# A nanobody against a DUF4864 domain-containing protein

The surface covered by the nanobody took in one side of a helix, a loop running into a strand, a segment near the C-terminus and part of the N-terminal tail. It belonged to a DUF4864 domain-containing protein from Marinobacter mobilis.

Target sequence: MPLARTLIPLLLVTTLLMPAGSRAEPSVGLVLPDRQAVHTQTSDFMARVASNQVEAAYQQLRPFLGVASEPFDQSAREADAYFQMVTGQVGQPLASVHLHSDGIGEHFYRETWLQKFNTAAIAWTLTFYRPHDDWKLVGVSYSTDLDALYQPQ

Starting nanobody: QVQLVESGGGLVQPGGSLRLSCAASGFSVSDSYLSWVRQAPGEGFEWVSSIRPDGSVKDGDSAKGRFTTSRDDAKNTLYLQMSNLQPEDTGVYYCATLSVLRDISLKLSWGQGTQVTVSS

The two are predicted to dock like this:
Amino acid sequence: MPLARTLIPLLLVTTLLMPAGSRAEPSVGLVLPDRQAVHTQTSDFMARVASNQVEAAYQQLRPFLGVASEPFDQSAREADAYFQMVTGQVGQPLASVHLHSDGIGEHFYRETWLQKFNTAAIAWTLTFYRPHDDWKLVGVSYSTDLDALYQPQ
Amino acid sequence: QVQLVESGGGLVQPGGSLRLSCAASGFSVSDSYLSWVRQAPGEGFEWVSSIRPDGSVKDGDSAKGRFTTSRDDAKNTLYLQMSNLQPEDTGVYYCATLSVLRDISLKLSWGQGTQVTVSS
């Protein structure tokens, strides 16, 4: 059975891009009025990731969704499964580090973070969209392909 | 080159049993952290169990008390003995291992999977 058979790429190295601008989950009225409020939430998220609390990290961001909650909840379960395997192989995470932020005008805002392990590293990307005055979470992804981090931003 | 081949899935009635196998090549199962994961239709992946190089096993909630993970180092094969199967155990079962690459990135290796269907 060759590894070249692309079996289930969403589990292996998953960039979970949510459809932008569809609708917010109706359960919560929390808002992110500016990029500083966004960064507070992403910092808290990455602190939980660095404490190996991946599912809890996703739940902390869930109130800010700008897309349907079902795909996000699936992504949270997949990440939890993946990080069980990661910590079994390479141990507990050591730290998380903010690498850089990018934007597309006042419409999109993205943060890239590094999750560090003793013998491995994983890049996280959190993407927000501003349909009106507030920022909504539209993407959370992680990748073990670190080559992209060497590219100029 | 790392390869993993799952087999032993099939159709069973509720309460039934199956034994899944994962034949490994390109590496030694006795030197590796190996896992069983599963995916139900329309669901995300769920971790089932792992076995460490020293042979110790860690079970997820779905496996505890019903599934037994074991390894045969001479055959380079990982096993999952499943008992008291229920409809919610339906899904594709994979064995997986992670490798640390030269640039400290991780590569997940897994097989094609084997279908388990529990239906009355």

All structures and outcomes here were computed, and none was measured in an experiment. Numbering runs sequentially along each chain, without an antibody scheme. Each design was made from the best design so far and compared with it, and all changes were in the nanobody.

## Design 1: Y33L and L106D

Y33 in CDR1 and L106 in CDR3 had no assignable contacts, because the starting nanobody could not be placed reliably on the target. The pair ranked worse. Placement stayed uncertain, leaving no contacts to explain the result.

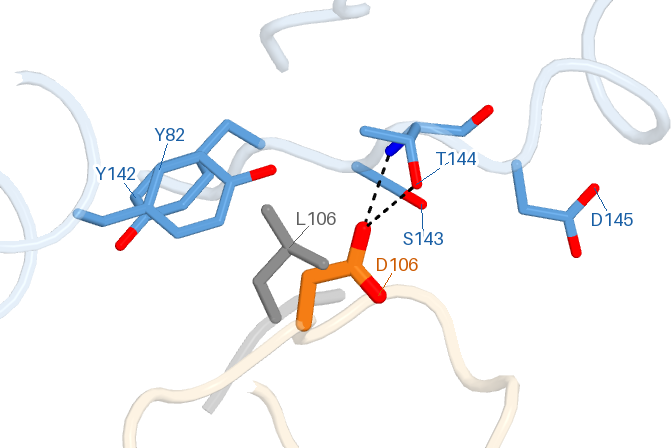
L106D near target Y82 and T144, with the old binder laid onto the new pose, the old side chain gray, the new one orange and target residues blue. These views use one predicted model apiece and draw its polar contacts as dashes; the discussion ignores those that don't recur across predictions.

## Design 2: I104Y

I104, in CDR3 of the starting nanobody, likewise had no known partners. Tyrosine came out ahead in the prediction and was carried forward. The nanobody now had a defined position, with Y104 lying against target T119 and A120 and forming a backbone-to-backbone hydrogen bond with target A121. The broad ring probably helped seat CDR3 beside that strand.

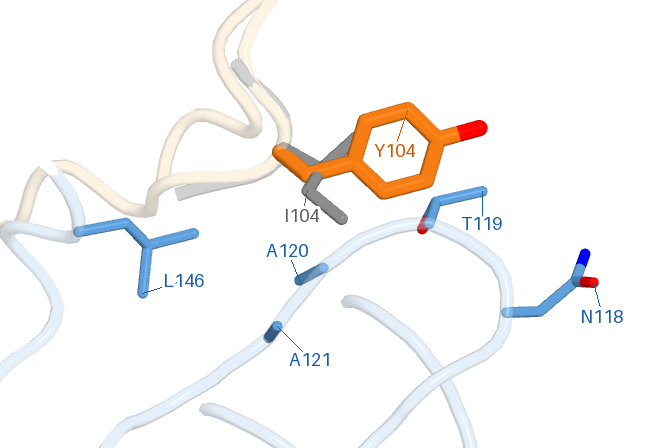
I104Y with target T119, A120 and A121.

## Design 3: Y33F and Y104G

Y33 rested on target G88 and Q89, while Y104 covered target T119 and A120. This design ranked worse. F33 added target M85 to its contacts, but G104 kept only the backbone bond to target A121. Losing the ring and loosening the loop were plausible costs.

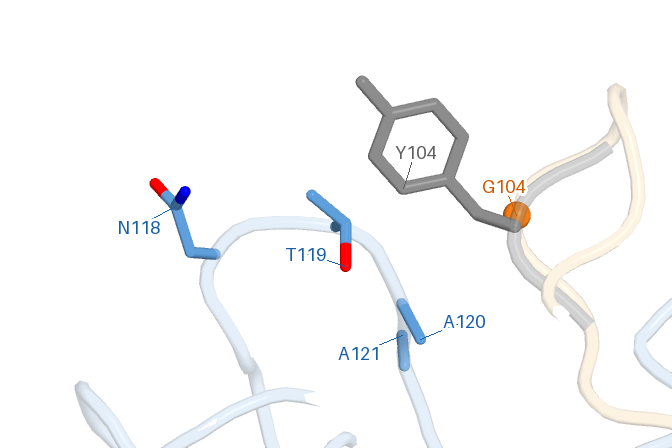
Y104G with target T119, A120 and A121.

## Design 4: Y33F

The same Y33, against target G88 and Q89, lost only its hydroxyl. The ranking hardly moved, and the change was not kept. F33 again reached target M85, while contacts elsewhere were both gained and lost. This neutral result pointed to Y104G as the liability in design 3.

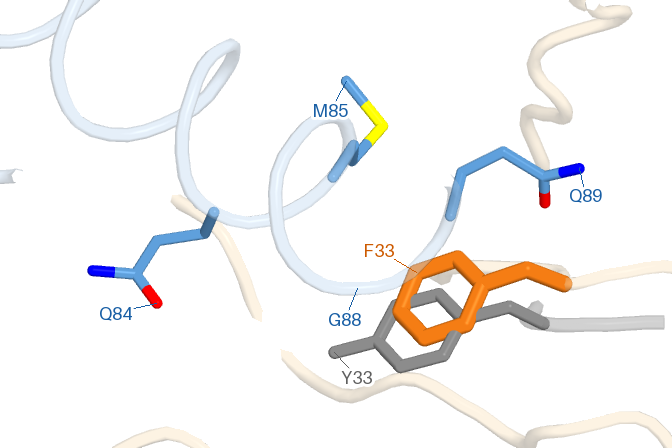
Y33F with target M85, G88 and Q89.

## Design 5: S35E and S105N

S35 in CDR1 sat against target M85, and S105 in CDR3 only grazed target T144. The design was predicted to bind more weakly. E35 still met target M85 and N105 reached target L146, but the nanobody shifted, losing its V37 contact with target M85 and its E43 salt bridge to target R77. A charge beside the nonpolar methionine may have been unfavorable, though neither change was tested alone.

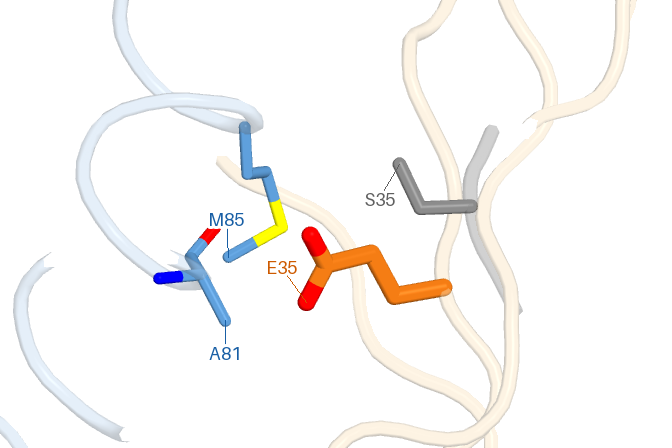
S35E with target A81 and M85.

## Design 6: S105A and L106F

S105 lay at the edge of target T144. L106 nestled among target V86, A120, I122 and T144, with a backbone hydrogen bond to the last. The pair ranked far worse, and no reliable placement remained. Phenylalanine may have been too bulky for the leucine's niche, but the lost serine hydroxyl could also have mattered.

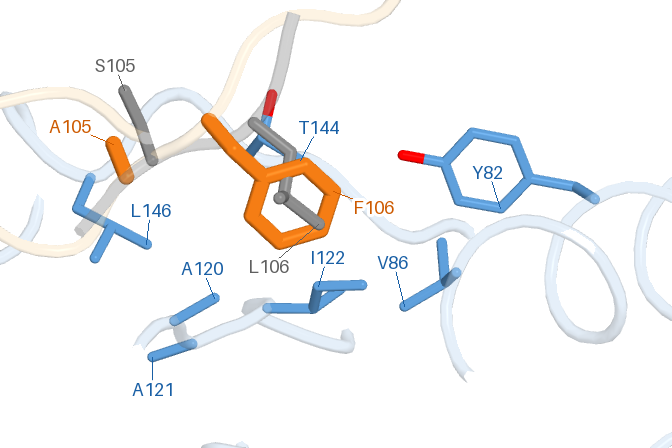
L106F and S105A with target V86, A120, I122 and T144.

## Design 7: L98P and S105H

L98 in CDR3 lay across target Y82, M85, V86 and Q89, while S105 brushed target T144. The prediction put this design far behind and could not settle its position. Proline would shorten the hydrophobic side chain and constrain the backbone, a possible cause that could not be separated from the histidine.

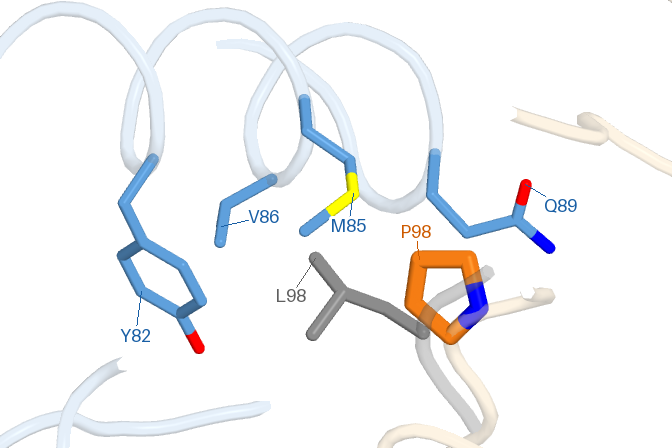
L98P with target Y82, M85, V86 and Q89.

## Design 8: D103V and L106I

D103 in CDR3 was close to the like charge of target D147, and L106 filled its niche by target V86 and I122. The result was far worse, with no dependable model of the complex. Any relief from charge repulsion was apparently outweighed, perhaps because both new side chains branch next to the backbone and could distort the loop.

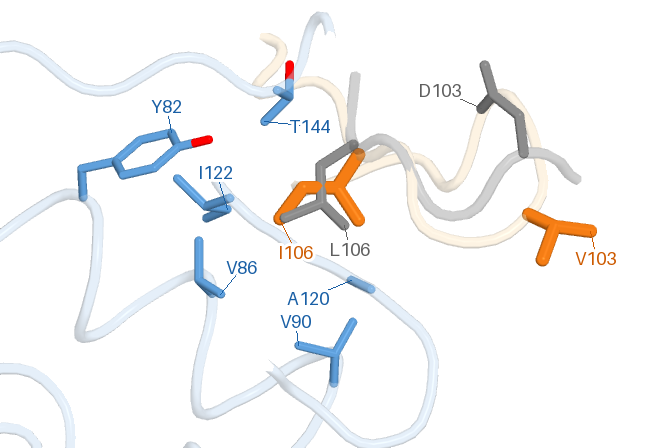
L106I and D103V with target V86, A120, I122 and T144.

## Design 9: K58Y

K58 in CDR2 made glancing contact with target Q84. Tyrosine ranked worse. It found no lasting partner, and nanobody V37, F45 and L108 lost contacts with target M85 or L10. Why the effect spread so far was unclear.

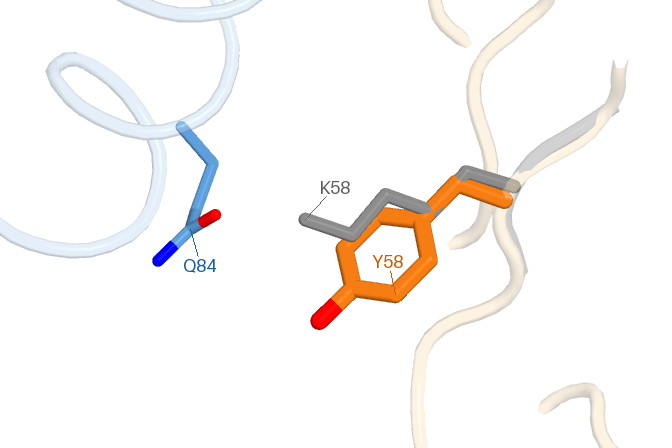
K58Y with target Q84.

## Design 10: Y33S and V100S

Y33 leaned on target G88 and Q89, and V100 in CDR3 on target T119. The design came out about level and was not kept. S33 retained both neighbors and formed hydrogen bonds with them, whereas S100 only skimmed target V90 and T119. The polar gains may have offset the lost packing.

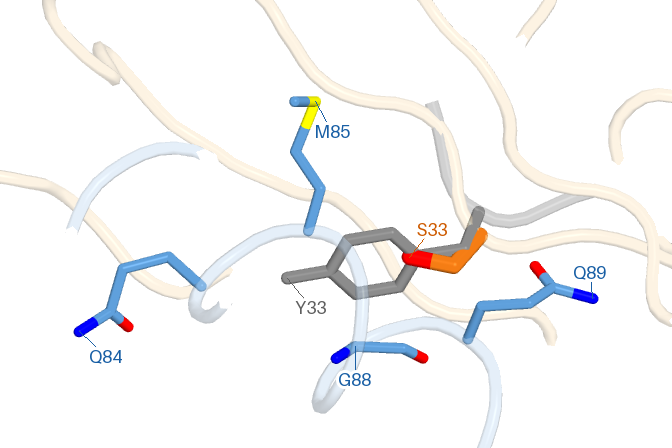
Y33S with target G88 and Q89.

## Design 11: Y104F and L106F

Y104 covered target T119 and A120, next to L106 in its hydrophobic niche. With phenylalanine at both, the design ranked far worse and had no trustworthy placement. L106F was shared with design 6, which strengthened the suspicion of crowding without clearing Y104F.

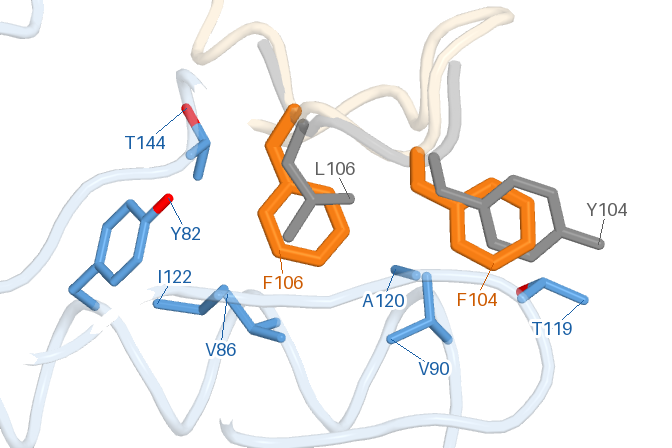
L106F and Y104F with target V86, T119, A120 and I122.

## Design 12: Y33E and S35P

Y33 and S35 faced the target helix, at G88 and Q89 and at M85 respectively. This pair came out behind in the prediction. E33 made only faint contact with target Q84 and G88, and although P35 still touched target M85, nanobody V37 no longer did. Poorer coverage of the helix was a likely reason.

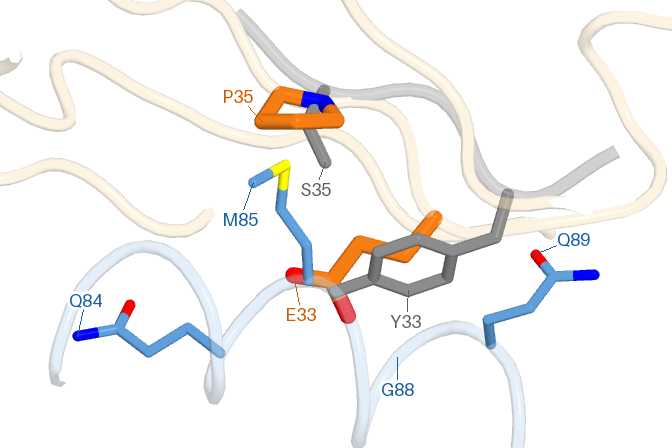
Y33E and S35P with target Q84, M85, G88 and Q89.

## Design 13: S105L

S105, with its slight contact to target T144, was changed alone. Leucine ranked far worse, and the nanobody's position became uncertain. The site may need a polar side chain, although no contacts remained to show this.

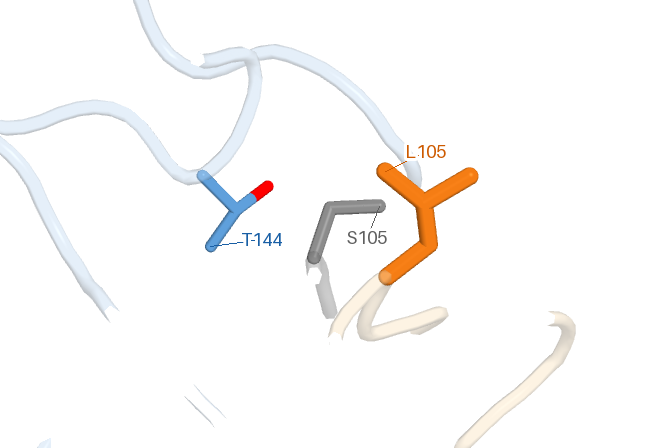
S105L with target T144.

## Design 14: Y33F and S105Q

Y33 lay on target G88 and Q89, and S105 just reached target T144. The design was predicted to bind more tightly, and both changes were carried forward. F33 added target M85. Q105 lay along target D145 and L146, hydrogen bonding to the L146 backbone and to D147.

Since Y33F alone had been neutral, glutamine probably supplied the gain. Its long, flexible amide seemed to reach partners that the shorter asparagine had not and that leucine could not hydrogen bond with.

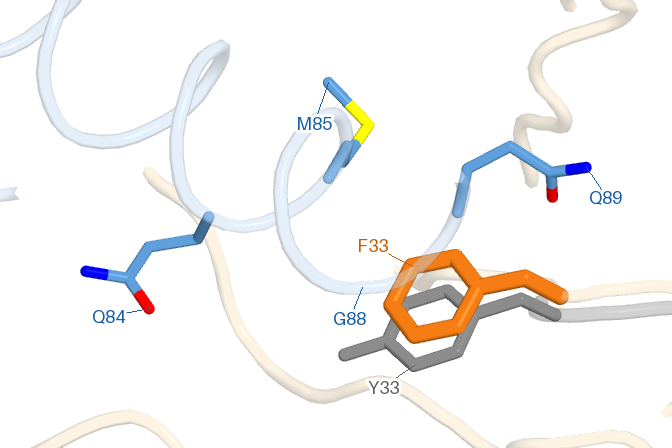
Y33F with target M85, G88 and Q89.

## Design 15: A96Y

A96, at the base of CDR3, lightly touched target M85. Tyrosine fell far behind in the prediction. It pressed against that methionine, but the nanobody shifted: S35 and V37 lost target M85, and W47 lost target Q84. Despite new backbone hydrogen bonds to target Q89, the ring appeared to wedge the surfaces apart.

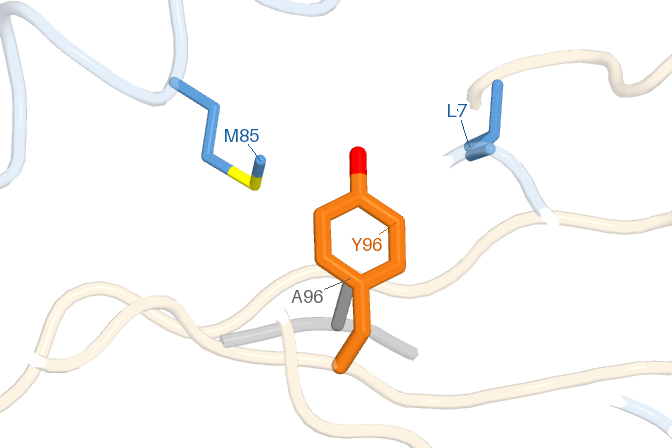
A96Y with target L7 and M85.

## Design 16: R52H and L108W

R52 in CDR2 had no persistent partner, and L108 in CDR3 rested on target M85. The pair ranked far worse. H52 grazed target G88, while W108 contacted target M85 and hydrogen bonded to target Y82. However, nanobody V37 lost M85 and L98 lost Y82, suggesting that the indole displaced its neighbors, though R52H may have contributed.

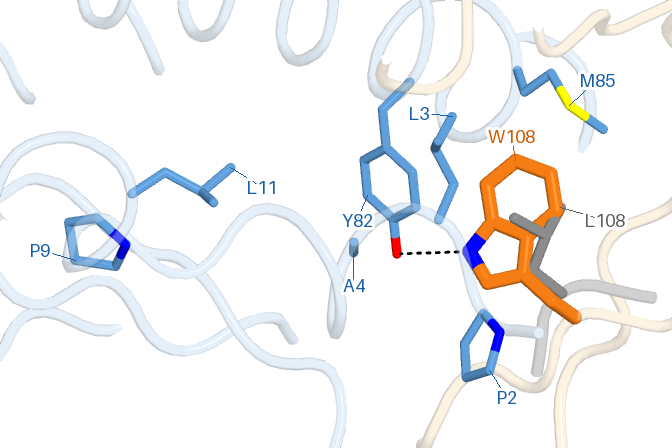
L108W with target Y82 and M85.

## Design 17: P53A and S99R

Neither P53 in CDR2 nor S99 in CDR3 had a steady contact with the target. The design ranked better, and both changes were kept. A53 still had no regular partner and R99 only brushed target Q89, while nanobody L98 gained a backbone hydrogen bond to Q89 and lost target Y82. A small loop adjustment may have helped, but neither change could be credited alone.

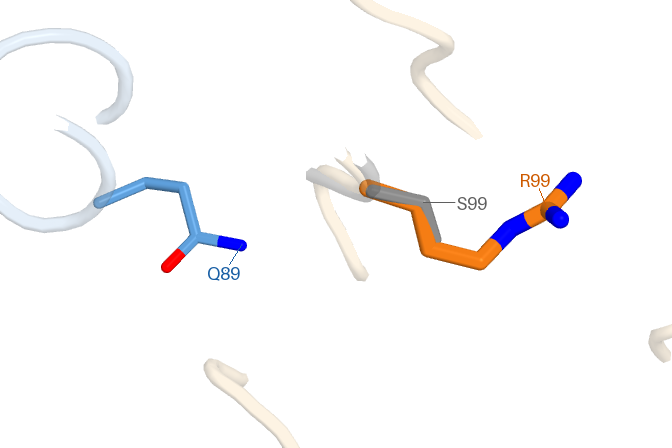
S99R with target Q89.

## The final design

Design 17 was the best overall, carrying Y33F, P53A, S99R, I104Y and S105Q. It ranked far better than the start, and its interface was predicted with confidence.

Final nanobody: QVQLVESGGGLVQPGGSLRLSCAASGFSVSDSFLSWVRQAPGEGFEWVSSIRADGSVKDGDSAKGRFTTSRDDAKNTLYLQMSNLQPEDTGVYYCATLRVLRDYQLKLSWGQGTQVTVSS

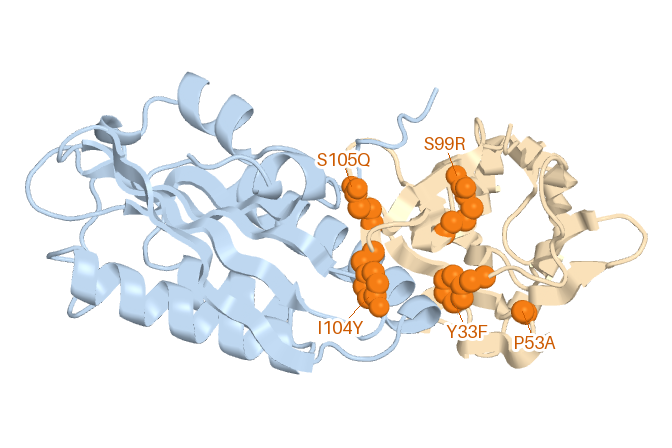
The final complex, with the target pale blue, the nanobody pale orange and side chains that differ from the start as orange spheres.

## What the target wants from a binder

The predictions favored a CDR3 with three adjacent anchors: tyrosine at 104 over target T119 and A120, glutamine at 105 along target D145 and L146, and leucine at 106 among target V86, A120, I122 and T144. All three made hydrogen bonds to the target, with position 104 pairing to the backbone of A121.

They also favored close, mostly nonpolar packing around target M85, supplied by nanobody F33, S35, V37, L98 and L108, with a small residue at 96. Position 33 tolerated tyrosine, phenylalanine and, alongside V100S, serine. Nanobody R52 bonded to the backbone of target G88, and framework F45, W47 and W110 extended coverage along the helix and N-terminal tail.

The clearest changes to avoid were A96Y, S105L and, less severely, K58Y. Designs that removed the ring at 104, replaced L106, or put charge, proline or extra bulk around target M85 also ranked worse, although those changes were tested only in pairs.